Student: The target is a BadF/BadG/BcrA/BcrD ATPase family protein from Gammaproteobacteria, possibly a single domain of it.

Target sequence: AYGACLGAHLGEEGAIMIAGTGSCGILLKGGKQYVVGGREFPISDQGSGAVMGLRLIQQVLLAQDGIRPHTPLCDVVMNHFNHDIDSIVAWSKTALPRDYGQFSPQIFSHAYCGDPLAIELLKQTAADIEMFLIALHRK

Starting minibinder: MLRDFVERRLLVFSAKPSEDFESALEDEDGNPDVEVEVDEDGNVLILYFVRNEDGTVDFQIIIILR

Predicted complex (target, then binder):
Amino acid sequence: AYGACLGAHLGEEGAIMIAGTGSCGILLKGGKQYVVGGREFPISDQGSGAVMGLRLIQQVLLAQDGIRPHTPLCDVVMNHFNHDIDSIVAWSKTALPRDYGQFSPQIFSHAYCGDPLAIELLKQTAADIEMFLIALHRK
Amino acid sequence: MLRDFVERRLLVFSAKPSEDFESALEDEDGNPDVEVEVDEDGNVLILYFVRNEDGTVDFQIIIILR
């Protein structure tokens, strides 16, 4: 599904990578189409807001267990769920990719203000996007 | 290779520090407030926030490789 959305822009040869709620990359080369990623959250779509949000939830739960440091970004998540871990677990059983991606603006704004968890999440997201770009470049 | 380009843009892509985050989604004309950068090799990165039909906000990044 995600790969079809990318193709119209290229026209000829070229490569494009899109990351939003999901992610997908496409290369048109030598009359062939090469697609990377885009196989659905949660097993694919690295570099997307959905995967970044999933990582945020995981890190928040680790912070609640005392394994990772607590940061102001963790408070955003815990406030959203009324400080109830069981609510997070229940929500996760039916949550859609966009439900995970909804935390993206808070991740960016907290990273702008120096939140170390937010910065780590954005760096990982950049690394994920890069791996797809490298794969496209190699085709 | 492209990691520094993408990482830098993600890290410096600012959501304006304001009480009303939604007001930072659009420019003065009501269009999405889009960040565009071109690196030294001609690769284009486009980054902005988008509002979904359900009211949630997400980011969108589009990278066009030269």
């Amino acid at each position: 599904a995600y790969g079809a959305c990318l193709g119209a822009h290229l026209g000829e040869e070229g490569a494009i990578m899109i990351a939003g709620t999901g992610s997908c990359g496409i290369l048109l080369k030598g009359g062939k189409q090469y697609v990377v990623g885009g196989r659905e959250f949660p097993i694919s779509d690295q570099g997307s807001g959905a995967v970044m949000g999933l990582r945020l939830i995981q890190q928040v739960l680790l912070a609640q267990d005392g394994i990772r440091p607590h940061t102001p970004l963790c408070d955003v998540v815990m406030n959203h769920f009324n400080h109830d871990i069981d609510s997070i677990v229940a929500w996760s059983k039916t949550a859609l990719p966009r439900d995970y991606g909804q935390f993206s603006p808070q991740i960016f704004s907290h990273a702008y203000c120096g939140d170390p968890l937010a910065i780590e999440l954005l760096k990982q997201t950049a690394a994920d996007i890069e791996m797809f770009l490298i794969a496209l470049h190699r085709k | 290779m492209l990691r520094d380009f993408v990482e830098r843009r993600l890290l410096v892509f600012s959501a304006k520090p304001s009480e009303d985050f939604e007001s930072a989604l659009e420019d003065e004309d009501g269009n999405p407030d889009v960040e565009v950068e071109v690196d030294e090799d001609g690769n284009v990165l486009i980054l902005y926030f988008v509002r979904n039909e359900d009211g949630t906000v997400d980011f969108q990044i589009i990278i066009i490789l030269r």

All structures and binding changes here are computed, and none has been confirmed by measurement.

With S18G, would the binder hold the target more firmly?

Tutor: Yes, the prediction is a firmer hold. Position 18 lies in the binder's first helix, and neither serine nor glycine makes steady contact with the target, so the contacts don't explain the gain. This variant becomes the template.

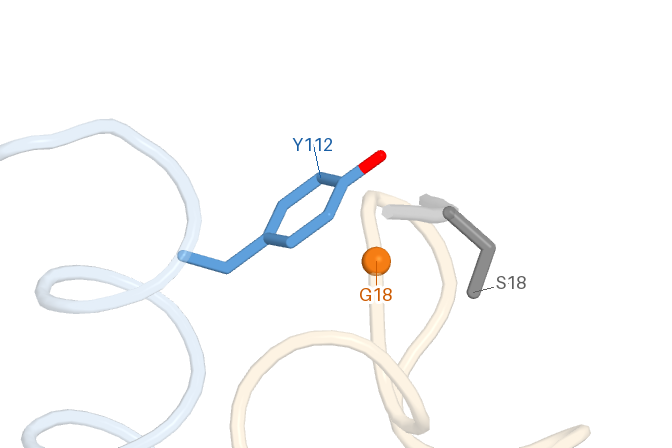
S18G near the target's Tyr112, with the old binder laid onto the new pose; in close-ups, old side chains are gray, new ones orange and target residues blue. Here and below, any dashes link polar atoms that lie close in one sampled model; the discussion ignores those that don't recur across predictions.

Student: In which direction do L2Q, P17A and L65T push binding?

Tutor: Sharply upward, in the prediction. On the binder's third strand, Thr65 keeps the backbone hydrogen bond to the target's Ala15 and trades leucine's nonpolar contacts for a hydrogen bond to His137. Gln2 lets go of the target's Leu133, which the binder's Met1 now covers. Ala17 grazes the target's Phe108 and Ser109, and removing proline may ease the first helix. Nearby, the binder's Gly18 and Glu19 reach the target's Ser109 and Tyr112. No single change can take the credit, and all three enter the template.

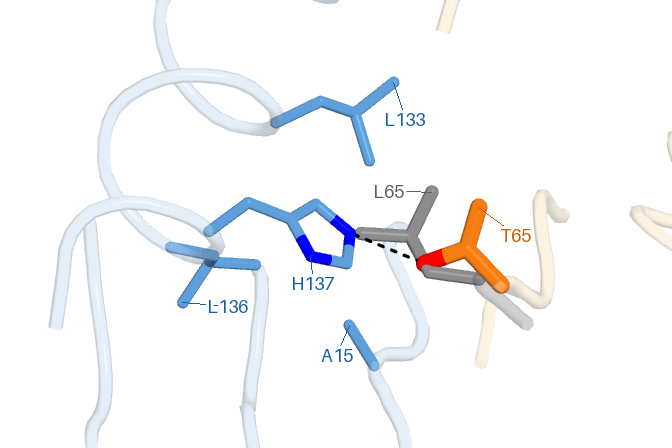
L65T with the target's Ala15, Leu133, Leu136 and His137.

Student: Would L10E with A15V hurt the binder's grip?

Tutor: Yes, it is predicted to weaken binding severely, and no reliable bound arrangement emerges. In the template's first helix, Leu10 nestles against the target's Phe108, Thr125 and Ala126, while Ala15 touches Tyr112. Burying glutamate's charge in that largely nonpolar patch is probably costly, though valine, which suits helices less than alanine, may contribute. Neither is kept.

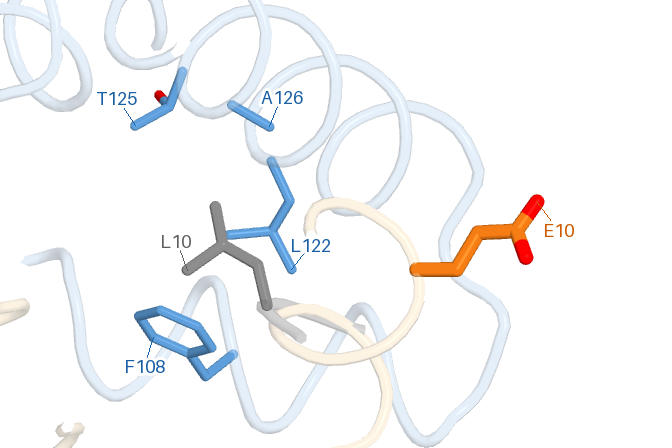
L10E laid onto the template's pose, with the target's Phe108, Leu122, Thr125 and Ala126.

Student: Will L10K and F13I let the binder engage more strongly?

Tutor: No, predicted engagement is far weaker, again without a dependable pose. The binder's Leu10 and Phe13 both normally lean on the target's Phe108. Both charges have now fared badly at position 10, which suggests a need for a hydrophobic side chain, although each came with another change. The template stands.

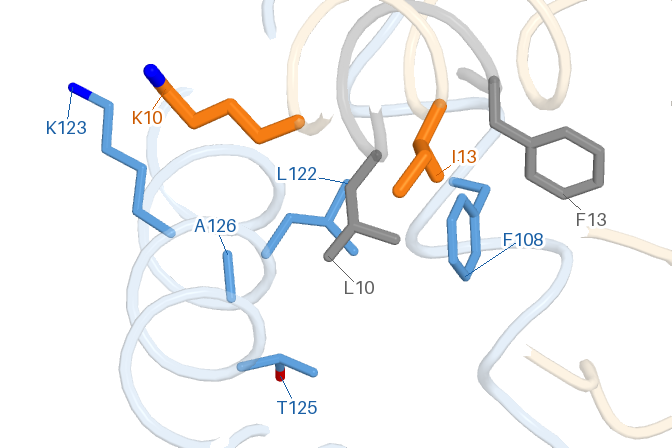
L10K and F13I with the target's Phe108, Leu122, Thr125 and Ala126.

Student: How does S14A affect recognition of the target?

Tutor: Predicted recognition looks essentially the same. In the binder's first helix, alanine touches the target's Phe108 and Tyr112 just as serine does, so the hydroxyl seems dispensable. The template keeps Ser14.

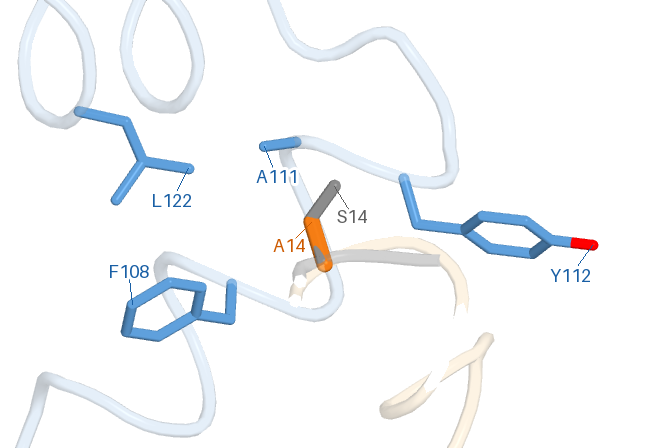
S14A with the target's Phe108, Ala111, Tyr112 and Leu122.

Student: Would V6R, D58T and I64E give a firmer hold?

Tutor: No, the predicted hold is much looser, with no trustworthy placement. In the template, Val6 in the first helix meets the target's Ala126, Ile129 and Glu130. On the binder's third strand, Asp58 hydrogen-bonds to the target's Thr21 and Ser104, and Ile64 rests on its Ile16. The variant puts charges at two nonpolar contacts and removes a carboxylate from a polar one. Any of these could be responsible, and all are dropped.

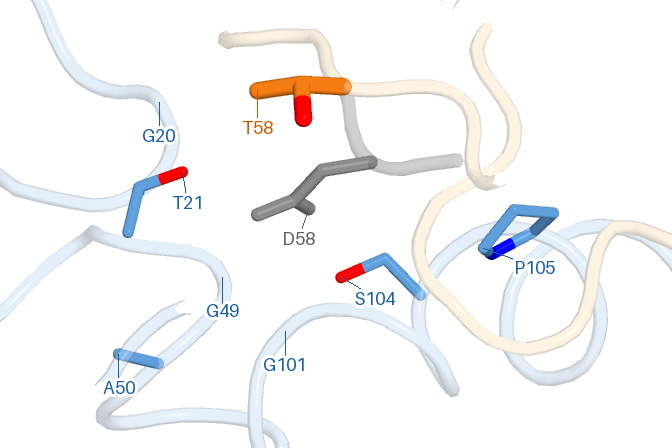
D58T laid onto the template's pose, with the target's Gly20, Thr21, Gly101 and Ser104.

Student: Which way do F13I, A17D and F59Y move binding?

Tutor: Steeply downward, as modelled. The binder's Ile13 still touches the target's Phe108, but Asp17 makes no steady contact, and neighboring Gly18 and Glu19 lose theirs. On the third strand, Tyr59 keeps phenylalanine's contacts with the target's Ser48, Gly49, Met52, Ser104 and Phe108, and adds hydrogen bonds to the backbone from Gly47 to Gly49. Those bonds may not repay the cost of burying a hydroxyl, or the helix changes may outweigh them. None is retained.

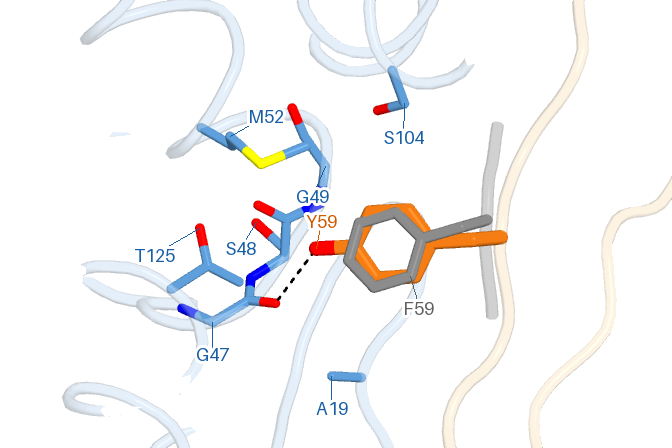
F59Y with the target's Gly47, Ser48, Gly49, Met52 and Ser104.

Student: Would D20I with D58N weaken the grip?

Tutor: Yes, the computed grip is weaker. Asp20, in a binder loop, only brushes the target's Ser109, and isoleucine loses that touch. The binder's Asn58 keeps the hydrogen bond to the target's Ser104 but swaps the one to Thr21 for the backbone of Gly20. A neutral amide may suit this site less than a carboxylate, though the two changes aren't separated. The template stays.

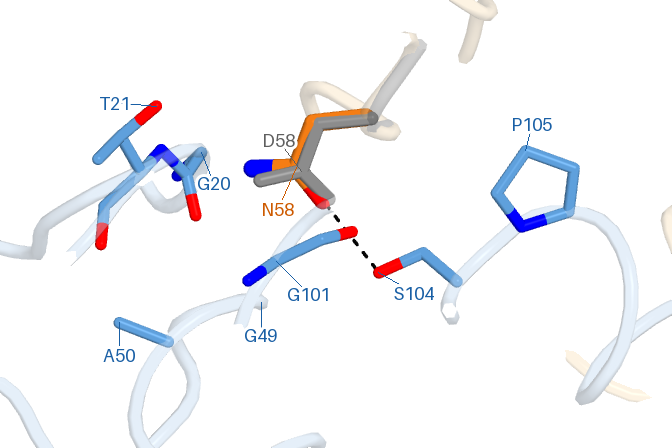
D58N with the target's Gly20, Thr21, Gly101 and Ser104.

Student: Will D58V by itself strengthen engagement?

Tutor: No, the binder is expected to engage less strongly. Valine still lies against the target's Gly101, but cannot hydrogen-bond to Thr21 or Ser104. Since this change comes alone, it shows that the predictions value Asp58, probably for its polar contacts. The aspartate remains.

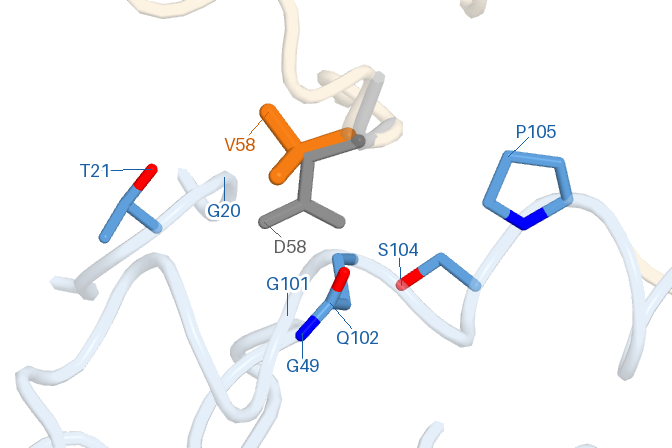
D58V with the target's Thr21, Gly101 and Ser104.

Student: What do F49P and F59Y do to recognition?

Tutor: Recognition suffers badly in the prediction, and no convincing complex forms. Phe49, on the binder's second strand, normally covers the target's Pro105 and Phe108, and Phe59 shares that Phe108 contact. Proline removes an aromatic ring and lacks the backbone NH used in strand pairing, so it may disturb the binder's own sheet. Tyrosine's share is unclear, and both are discarded.

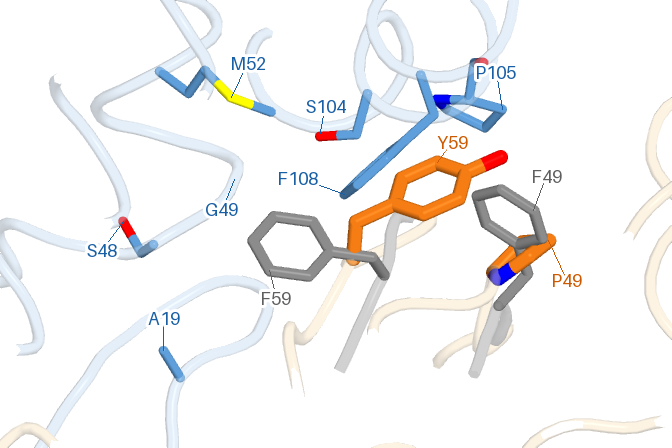
F59Y and F49P laid onto the template's pose, with the target's Gly49, Met52, Pro105 and Phe108.

Student: Would the binder hold on more firmly with E7Y and F13H?

Tutor: No, much less firmly, by prediction. In the first helix, Tyr7 keeps glutamate's contacts with the target's Lys123 and Ala126 and adds Leu122, but gives up a negative charge near the lysine. His13 only skims the target's Phe108, and the binder's Leu10 loses touch with the target's Thr125. A smaller, more polar ring may loosen this hydrophobic cluster, though either change could be at fault. Neither carries forward.

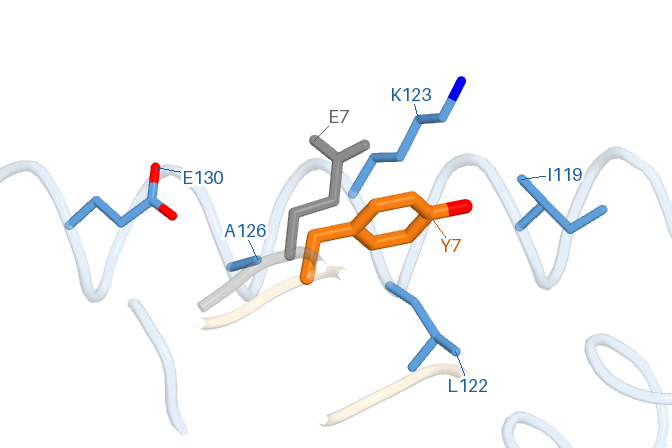
E7Y with the target's Leu122, Lys123, Ala126 and Glu130.

Student: In which direction do F21L and L25I push binding?

Tutor: Upward, according to the prediction. Both lie in the binder's second helix. Leu21 keeps phenylalanine's contact with the target's Pro105, but loses Gln106 and a backbone hydrogen bond to Ser109. Ile25 just reaches Pro105, where leucine made no steady contact. The binder's Ala17 also settles against the target's Phe108 and Ser109, but it does that in some weaker variants too, so the contacts don't clearly explain the gain. Both changes join the template.

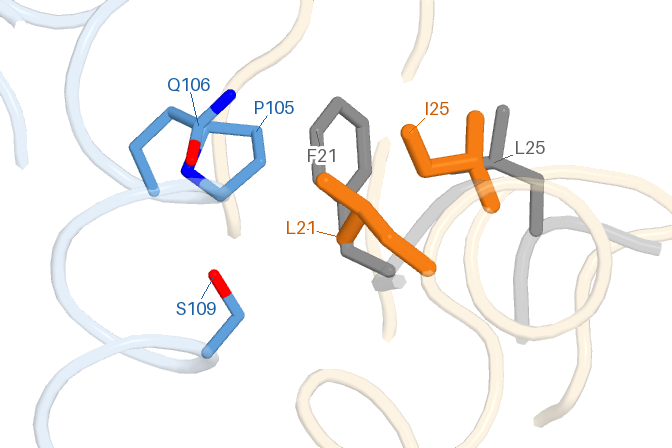
F21L and L25I with the target's Pro105, Gln106 and Ser109.

Student: Would D58V with F59Y hurt the grip?

Tutor: Yes, predicted binding falls heavily, leaving no reliable pose. In this template, Asp58 hydrogen-bonds to the target's Ser104, and Phe59 sits against Ser48, Gly49, Met52 and Phe108. D58V alone was a milder setback, so tyrosine probably adds harm, though the template has changed since then. Both are left out.

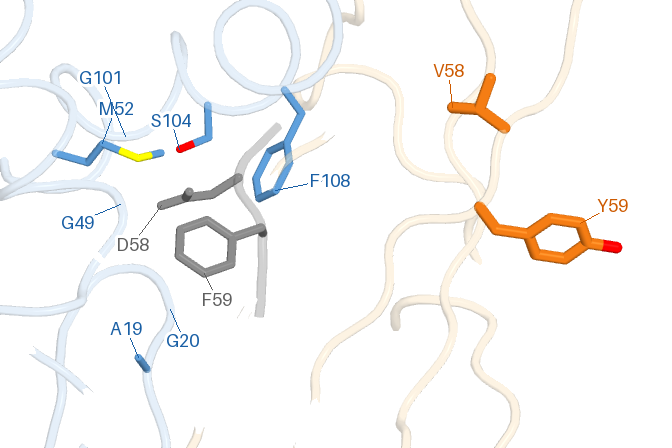
F59Y and D58V laid onto the template's pose, with the target's Gly49, Met52, Ser104 and Phe108.

Student: Will N52E let the binder engage more strongly?

Tutor: No, about as strongly, as computed. Asn52, on the binder's second strand, only grazes the target's Arg98. Glutamate might seem a natural partner for that arginine, but it brushes Thr21 instead and forms no salt bridge. The position looks peripheral, and Asn52 stays.

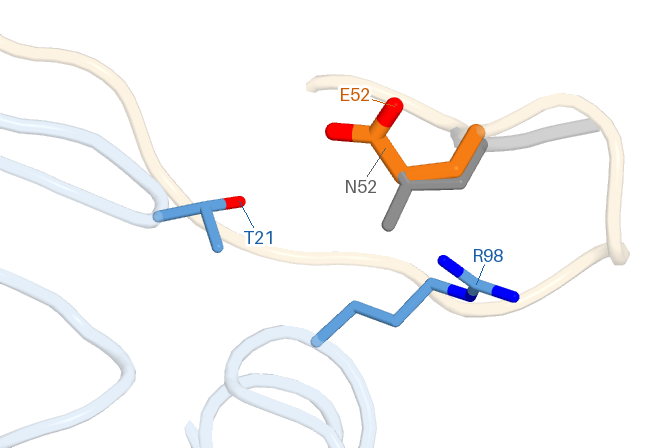
N52E with the target's Thr21 and Arg98.

Student: How do Q60Y and T65I affect recognition?

Tutor: Modelled recognition suffers greatly. On the binder's third strand, Gln60 lightly touches the target's Ile18, Ala19 and Gly20, whereas tyrosine rests on Gly20 alone. The binder's Ile65 keeps the backbone bond to the target's Ala15 but loses all contact with His137. Together with the earlier gain that included L65T, this suggests threonine's hydroxyl matters, though neither variant isolates it. The template is unchanged.

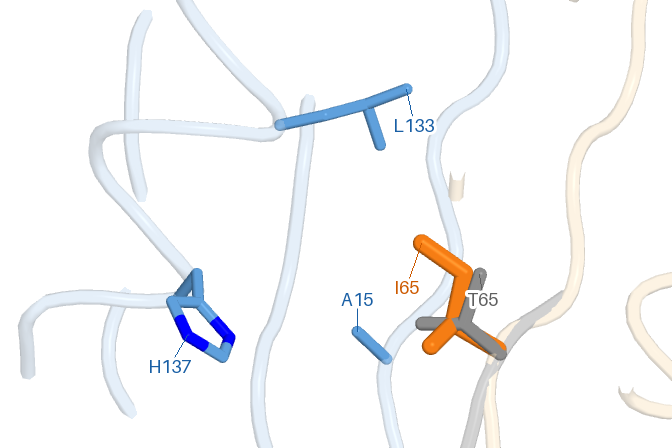
T65I with the target's Ala15, Leu133 and His137.

Student: Would F49W and D58G give a firmer hold?

Tutor: No, the predicted hold is far weaker. The binder's Trp49 keeps the contacts with the target's Pro105 and Phe108 and adds Ser104, but Gly58 loses both the Gly101 contact and the Ser104 hydrogen bond. The binder's first helix also loses some contact with the target's Phe108 and Tyr112. Glycine may destabilize the strand, and the larger ring may crowd its neighbors. Neither is adopted.

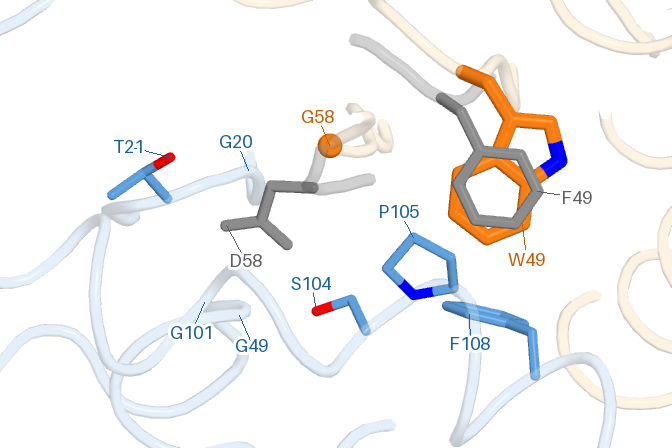
F49W and D58G with the target's Gly101, Ser104, Pro105 and Phe108.

Student: Which design is best overall?

Tutor: The template carrying L2Q, P17A, S18G, F21L, L25I and L65T. It is predicted to bind far better than the start, with a confidently modelled interface.

Its sequence: MQRDFVERRLLVFSAKAGEDLESAIEDEDGNPDVEVEVDEDGNVLILYFVRNEDGTVDFQIIIITR

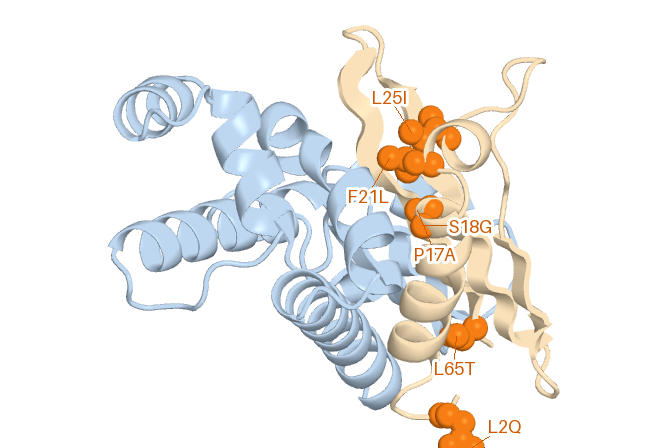
The final complex, with the target pale blue, the binder pale orange and side chains that differ from the start as orange spheres.

Student: So what does this target want from a binder?

Tutor: The predictions favor a strand that extends the target's sheet, with the backbones of the binder's Ile61, Ile63 and Thr65 pairing with the target's Ala19, Met17 and Ala15. Isoleucines at binder positions 61 to 64 supply nonpolar contact. Beside them, the binder's Val6, Leu10, Phe13, Phe49 and Phe59 cover the target's helices around Phe108 and Ala126, and aliphatic Leu21 meets Pro105.

The favored polar side chains are aspartate at binder position 58, for the target's Ser104, and probably threonine at 65, for His137. The binder's Asp54 forms a salt bridge with the target's Arg98, though it is never varied. Binder positions 14 and 52 tolerate the changes tried.

The predictions argue most directly against losing Asp58. They also discourage charges at binder positions 6, 10 and 64, replacing Phe13 or Phe49, and tyrosine at 59, though that evidence comes from combined changes. Extra contacts alone are no assurance of better predicted binding.